A nanobody against an XRE-family transcriptional regulator

The starting design is a 116-residue nanobody that sits against two helical stretches of its target, a Streptomycetaceae transcriptional regulator with an XRE-family helix-turn-helix domain. The structures and binding effects described here are model predictions, and experiments might show otherwise.

Target sequence: MSNIRLSREVVERHARRSGDTSNRLISARTGIHEATLSHLFSGRRSPSLEVALLISNAYGTTVNELLQNAA

Starting design: EVQLVESGGGLVQAGGSLGLSCSASGLTSPPLAMGWYRQAPGKQREFVARINRYGGTNYADTVKGRFTISRDNAKNTVYLQMNSLKPEDTAVYYCSSFGYSGVEYWGQGTLVTVSS

In silico complex, binder last:
């Protein structure tokens, strides 16, 4: 099984382009709690389908762009 | 059959306010997000505002501070309060719904005309 994670670099790139320069601002735009974002960005948690879809919708991108294999 | 029905469009003077609403029916699951887009004559459709099921919101830069998106706790209904309207806000406003399928559904639109 692959060990899929959220790409912090890709999410932060989209966030910066939208003016979201902090996890608080990303949380406000996506509706994902800051603590959850922290765990996702650290690679501790895999994103759920719902989380991936919410981020993709908020920043106008695809789920596939947001994901990476764990190292 | 999925249907999104917008209402509240009309003619308003510059500086005025107008409220839009949108009801979604026929959805197989609750939407993850609902939103508003607009299209002025001869222009491409542009994003206006979005709210997700957790209350996260975002707005186009051109409407921040003037427009407020909200949702009904009974769900599947979204509202757009438009204040300090400008002639540039004149457009057909479309409601959208986004769900677990990744498919975005659209309404037929409601015309907002802002006269100077």
């Amino acid at each position: 099984m692959s060990n899929i994670r959220l790409s912090r670099e890709v999410v932060e790139r989209h966030a910066r382009r939208s003016g979201d320069t902090s996890n608080r601002l990303i949380s406000a735009r996506t509706g994902i709690h800051e603590a959850t974002l922290s765990h996702l960005f650290s690679g501790r948690r895999s994103p759920s389908l719902e989380v991936a879809l919410l981020i993709s919708n908020a920043y106008g991108t695809t789920v596939n762009e947001l994901l990476q294999n764990a190292a | 059959e999925v249907q999104l029905v917008e209402s509240g469009g009309g003619l308003v003077q510059a500086g005025g306010s107008l409220g839009l609403s949108c009801s979604a029916s026929g959805l197989t699951s609750p939407p993850l997000a609902m939103g508003w887009y607009r299209q002025a004559p001869g222009k491409q459709r542009e994003f206006v505002a979005r709210i997700n099921r957790y209350g996260g919101t975002n707005y186009a830069d051109t409407v921040k501070g003037r427009f407020t998106i909200s949702r009904d706790n009974a769900k599947n209904t979204v509202y757009l309060q438009m204040n300090s309207l400008k002639p540039e806000d004149t457009a057909v406003y479309y409601c959208s719904s986004f769900g677990y399928s990744g498919v975005e559904y659209w309404g037929q639109g409601t015309l907002v005309t802002v006269s100077s």

Numbering is sequential along each chain, with no antibody scheme. On one side of the site, the binder's CDR2 meets target Ala28, Arg29 and Thr30 and the following loop residue, Gly31. On the other, all three CDRs reach the target helix carrying Glu50, Leu53, Leu54 and Asn57. Target Glu50 takes hydrogen bonds from binder Tyr54 and Tyr100 and forms a salt bridge with binder Arg53. Each round mutates the best design so far and is compared with it, and only improvements are carried forward.

The first round is F98G, and binding is expected to weaken. Binder Phe98 in CDR3 packs against target Leu53 and Asn57, whereas the glycine variant cannot be placed on the target with confidence. Removing the ring probably uncovers the leucine and loosens the loop.

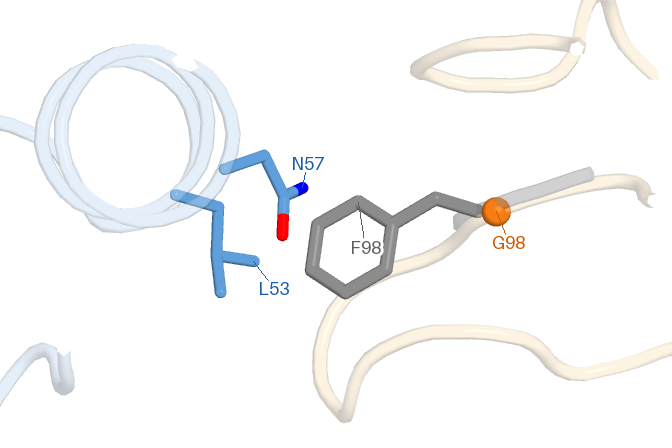
F98G beside target Leu53 and Asn57, with the old side chain in gray, the new in orange and target residues in blue. Throughout, dashed lines are the polar contacts of just the one model drawn; the text follows the consensus of the predictions, so the two can differ.

Bearing N58G, the binder is predicted to hold about as well as before, so the asparagine stays. Binder Asn58 in CDR2 lies against target Arg29 and hydrogen-bonds to the backbone of target Ala58; glycine only grazes target Ala28. The pose shifts and several CDR2 contacts go, but binder Phe47 settles on target Ala28 and Arg29, and binder Arg50 finds the Arg29 backbone. These gains may offset the losses.

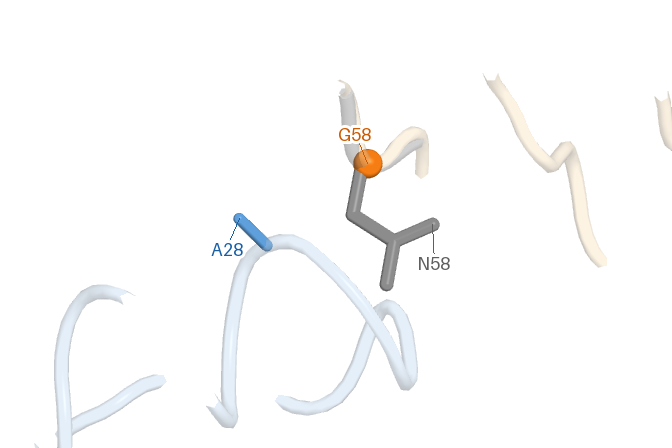
N58G near target Ala28, with the old binder laid onto the new pose.

Next come N52Q and G56E in CDR2, a pair computed to destabilize binding. Binder Asn52 hydrogen-bonds to the target's Thr30 backbone and packs on its Leu54, while binder Gly56 skims target Ala28 through Gly31. No reliable pose emerges for the longer polar side chains, and their effects cannot be separated.

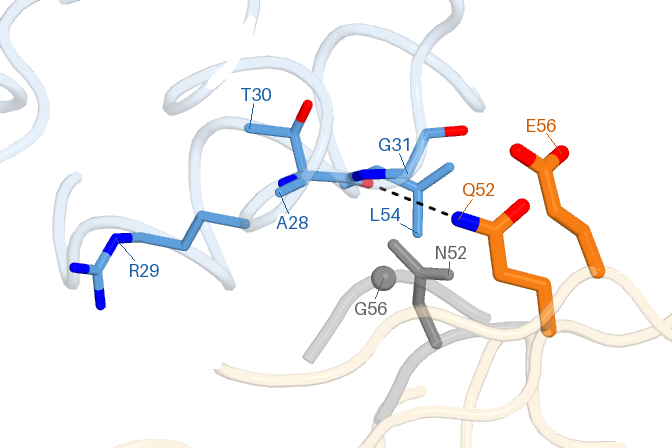
N52Q and G56E beside target Ala28 through Gly31 and Leu54.

With L32V, T57R and Y100S, expected binding falls. Binder Leu32 in CDR1 rests on target Glu50 and Leu53, binder Thr57 makes a backbone hydrogen bond with target Ala28, and binder Tyr100 packs and bonds against Glu50. The variant's placement is uncertain. Shortening two side chains around Glu50 is a plausible cause, though the arginine could contribute.

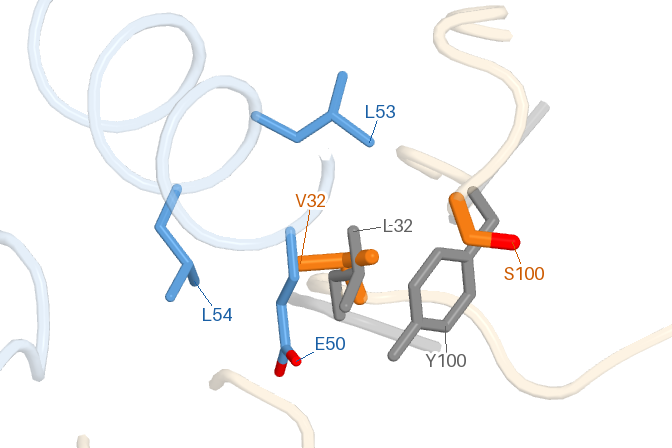
L32V and Y100S near target Glu50, Leu53 and Leu54.

A binder carrying A33N, G56Q and Y100I is predicted to bind less strongly, with no dependable pose. Binder Ala33 and Gly56 had only brushed the target, at Asn57 and around Ala28. Isoleucine cannot make Tyr100's hydrogen bond to target Glu50, but crowding by either new amide is also possible.

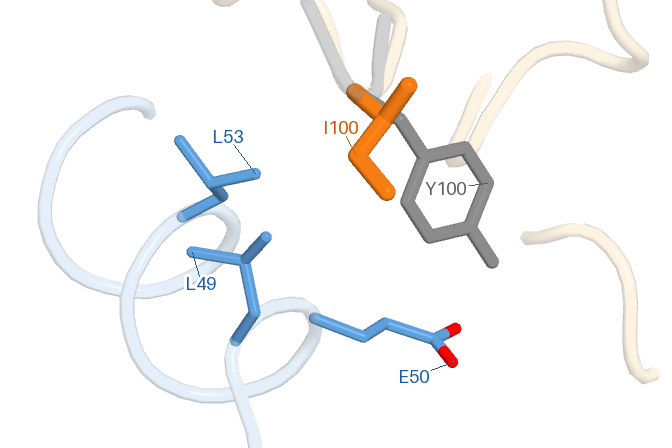
Y100I beside target Leu49, Glu50 and Leu53.

For R50M, T57D and N58L, the computed verdict is weaker binding. Binder Arg50 hydrogen-bonds to the side chain and backbone of target Asn57, and binder Asn58 to the target's Ala58 backbone. Methionine and leucine cannot replace those bonds, and the aspartate adds a charge where binder Thr57 meets target Ala28. With the pose unresolved, no one mutation can be blamed.

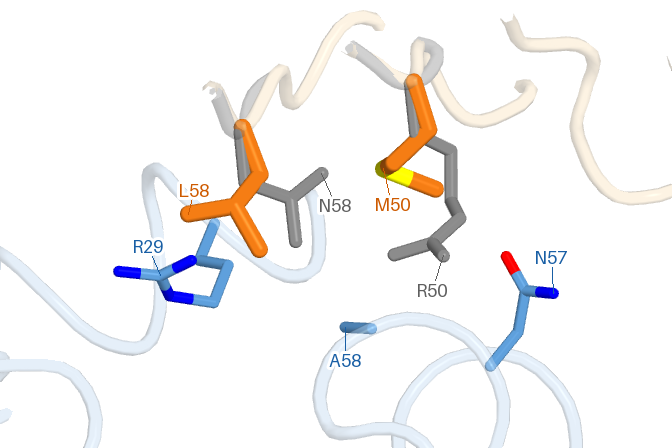
N58L and R50M near target Arg29, Asn57 and Ala58, with the variant laid onto the earlier design's pose.

Once G56Y is introduced, binding is expected to strengthen, and the mutation is kept. Where glycine hardly reached the target, binder Tyr56 packs on target Ala28 and Gly31. Such small residues leave a helix end exposed, and a flat ring seems well suited to covering it. That apparently outweighs the packing lost by binder Asn52 and Tyr54 and the loss of binder Thr57's backbone bond.

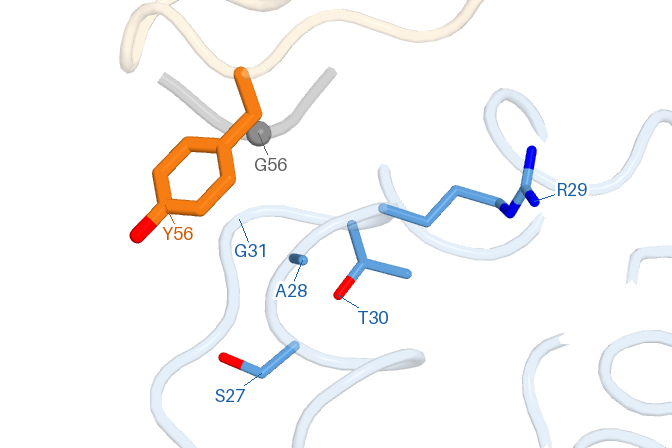
G56Y beside target Ser27 through Gly31.

With N58Y added, the binder is predicted to bind more tightly, and this becomes the best design so far. Binder Asn58 by now only packs on target Arg29; the tyrosine covers both Ala28 and Arg29 and hydrogen-bonds to the latter. An arginine's long side chain makes a good bed for a ring, which may explain the gain. Meanwhile binder Arg50 trades its bond to the target's Asn57 side chain for one to the Arg29 backbone, and binder Asn52 lets go of target Thr30.

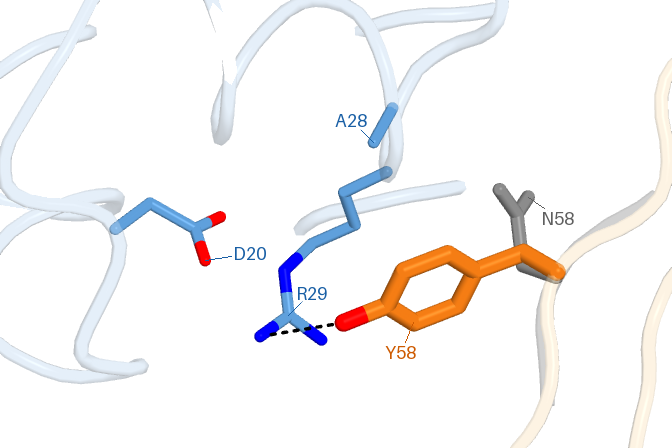
N58Y near target Asp20, Ala28 and Arg29, with the old binder laid onto the new pose.

The CDR3 pair G99A and Y100F is computed to be destabilizing. Binder Gly99's faint touch on target Leu53 disappears. Binder Phe100 still packs on target Glu50, but loses the tyrosine's hydrogen bond to it and its contact with Leu53. The missing hydroxyl is the natural suspect, although the alanine may also reshape the loop.

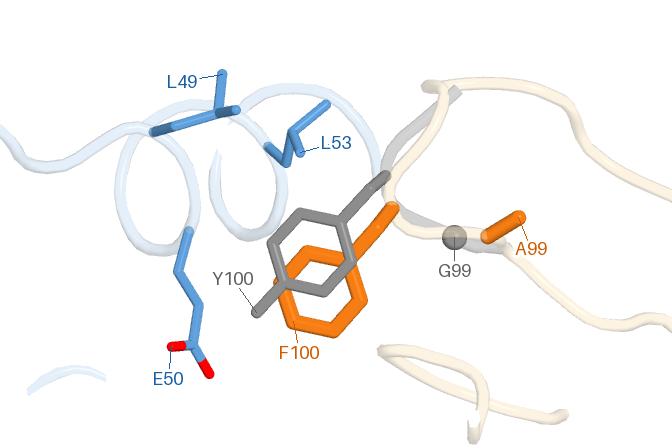
Y100F and G99A beside target Leu49, Glu50 and Leu53.

N52V is expected to lower affinity. Binder Asn52 now only skirts target Thr30, Gly31 and Leu54, and valine actually packs on Leu54. However, binder Tyr100 loses its hydrogen bond to target Glu50, which suggests that the local gain costs more elsewhere.

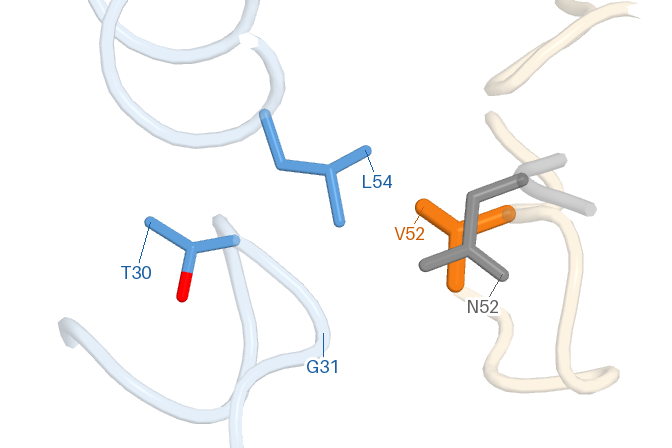
N52V near target Thr30, Gly31 and Leu54.

Bearing Y58D and G99A, the binder is predicted to bind far more weakly, and its pose becomes uncertain. Aspartate might seem a good partner for target Arg29, but it gives up binder Tyr58's broad cover of Ala28 and Arg29. The alanine, replacing a glycine that grazes target Leu53, may share responsibility.

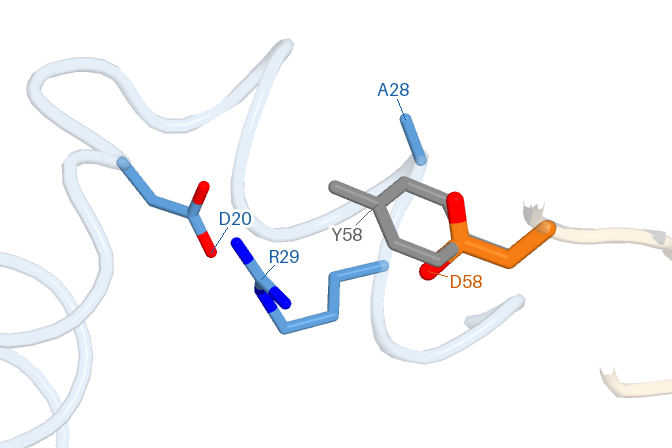
Y58D near target Asp20, Ala28 and Arg29, with the variant laid onto the earlier design's pose.

For F98L, the modelled result is a large loss of binding. Binder Leu98 keeps the contact with target Asn57 but no longer packs on target Leu53, and a new bond from binder Asn52 to the target's Gly31 backbone does not compensate. Taken with F98G, this suggests that the position needs the ring's reach as well as its hydrophobicity.

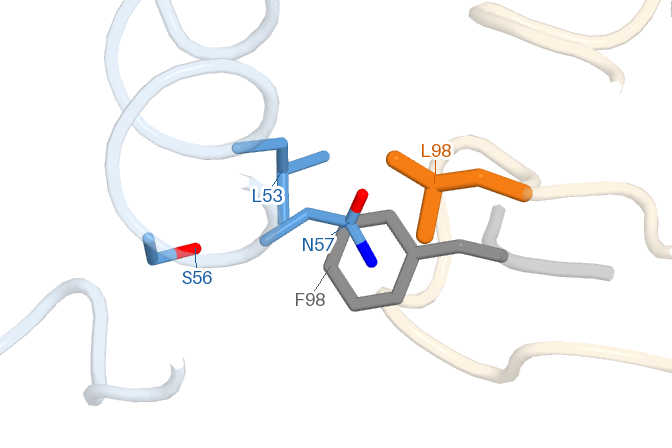
F98L beside target Leu53, Ser56 and Asn57.

With Y54R, F98R and Y100E together, expected binding drops sharply and no convincing pose remains. Both binder tyrosines that bond to target Glu50 are gone, as is the ring over target Leu53. Arginine could in principle pair with Glu50, but the new glutamate would probably repel it, and three packing surfaces have become charges.

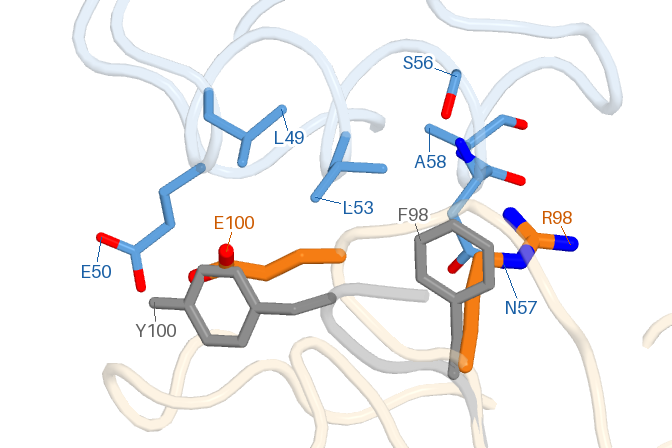
F98R and Y100E near target Glu50, Leu53 and Asn57, with the variant laid onto the earlier design's pose.

Carrying R50Y, Y58F and E104R, the binder is predicted to bind more strongly, and all three go forward. Binder Tyr50 keeps the arginine's bond to the target's Arg29 backbone, though not its packing on target Ala58. Binder Phe58 still covers target Ala28 and Arg29 without the hydroxyl's bond. In CDR3, binder Glu104 scarcely met target Asn57, whereas Arg104 hydrogen-bonds to its side chain and backbone, a good use of a long hydrogen-bond donor.

The neighbours adjust too. Binder Leu32 moves from target Glu50 toward Leu54, binder Tyr56 bonds to the target's Ala28 backbone, binder Phe98 adds target Ser56, and binder Arg53 loses its salt bridge. Arg104 is an attractive explanation for the gain, but this round does not isolate it.

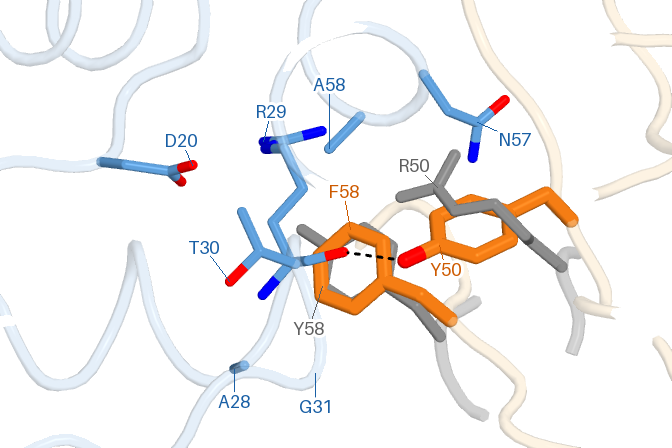
R50Y and Y58F near target Ala28, Arg29, Asn57 and Ala58.

The CDR2 pair R53I and Y56W is computed to stabilize binding and is retained. Neither arginine nor isoleucine at binder position 53 makes a lasting target contact. Binder Trp56 preserves the bond to the target's Ala28 backbone and packs on Ala28 as well as Gly31. The broader ring plausibly helps, though an indirect effect of the isoleucine remains possible.

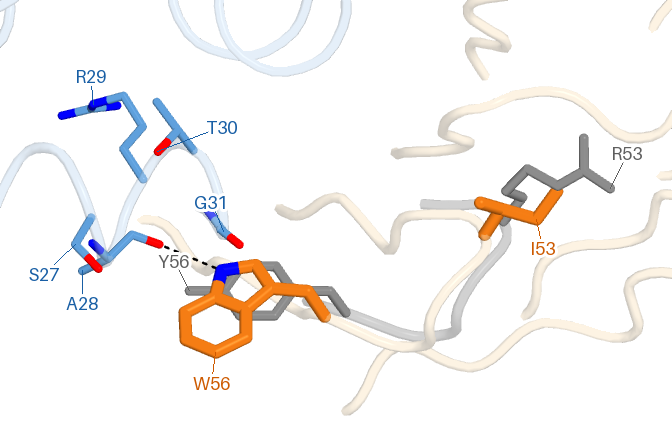
Y56W and R53I, shown with target Ser27 through Gly31.

Once Y50V is made, binding is expected to decrease. Binder Tyr50 bonds to the target's Arg29 backbone, while valine merely brushes target Asn57, and binder Phe98 loses its packing on target Ser56. Arginine and tyrosine can both reach that backbone with a donor, which appears to be what valine lacks.

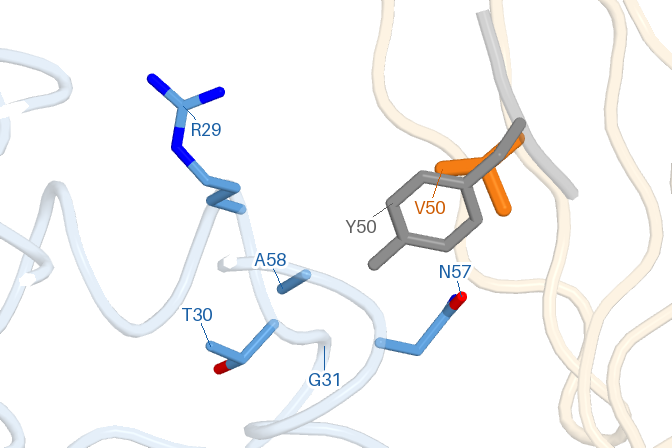
Y50V near target Arg29, Thr30 and Asn57.

With Y100M and R104S, the binder's predicted affinity is much lower and its placement unreliable. Methionine cannot reproduce binder Tyr100's bond to target Glu50, and serine is probably too short to replace binder Arg104 at target Asn57. Either loss could matter.

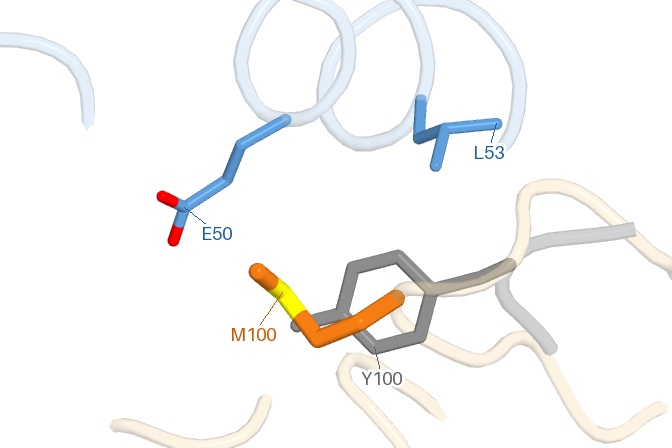
Y100M beside target Glu50 and Leu53.

For Y54F, the computed verdict is strongly destabilizing, with no trustworthy pose. Binder Tyr54 in CDR2 both packs on and hydrogen-bonds to target Glu50. Since only the hydroxyl is removed, the likely lesson is that a carboxylate covered by the binder needs its polar partner.

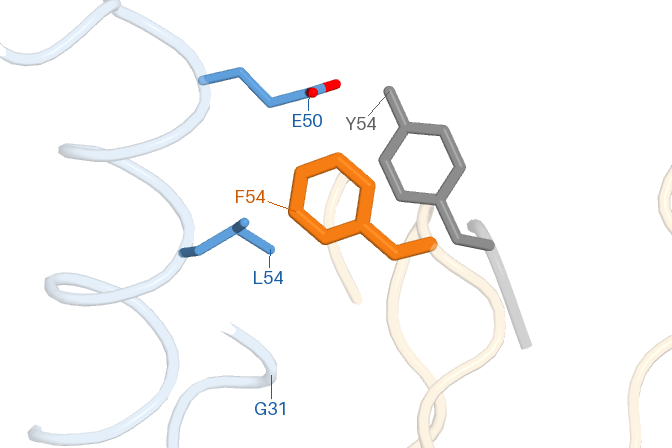
Y54F near target Gly31, Glu50 and Leu54, with the variant laid onto the earlier design's pose.

L32H is expected to reduce binding greatly. Binder Leu32 now nestles against target Glu50, Leu53 and Leu54, and the histidine variant finds no well-defined position. A rigid, polar ring presumably fits poorly against the two leucines.

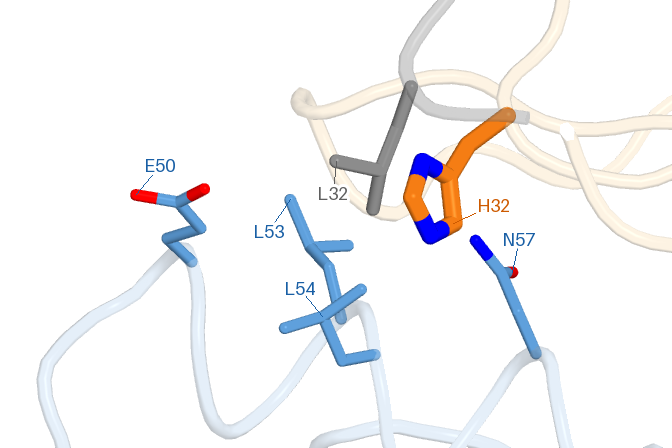
L32H beside target Glu50, Leu53, Leu54 and Asn57.

The best design overall is the one completed by R53I and Y56W. It differs from the start by R50Y, R53I, G56W, N58F and E104R, has a confidently modelled interface, and is predicted to bind far better.

Final design: EVQLVESGGGLVQAGGSLGLSCSASGLTSPPLAMGWYRQAPGKQREFVAYINIYGWTFYADTVKGRFTISRDNAKNTVYLQMNSLKPEDTAVYYCSSFGYSGVRYWGQGTLVTVSS

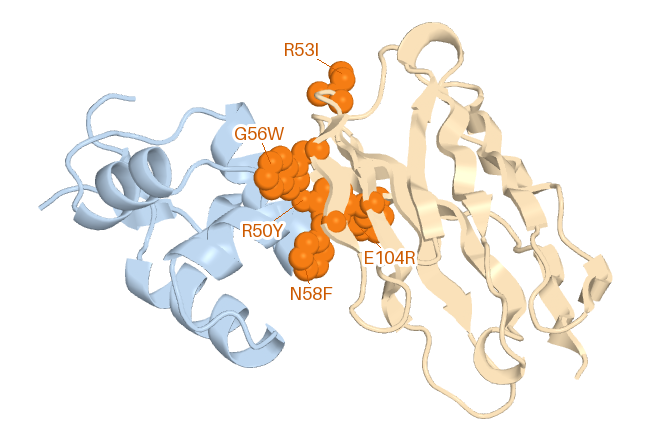
The final complex, with the target in pale blue, the binder in pale orange and side chains that differ from the start as orange spheres.

For this target, the predictions favor aromatic cover over the helix end at Ala28 through Gly31: tryptophan or tyrosine at binder position 56, phenylalanine or tyrosine at 58, and a long donor such as tyrosine at 50 to reach the target's Arg29 backbone. On the other helix they favor binder Leu32 and Phe98 against target Leu53, and binder Tyr54 and Tyr100 offering hydroxyls to target Glu50, with the clearest evidence for Tyr54. Binder Arg104 suits target Asn57, though it was never changed alone.

The predictions argue against shrinking binder position 98, putting histidine at 32 or valine at 50 or 52, and stripping the hydroxyls that meet target Glu50. Combinations that swapped interface rings for charges also fared badly, even with an opposite charge nearby on the target.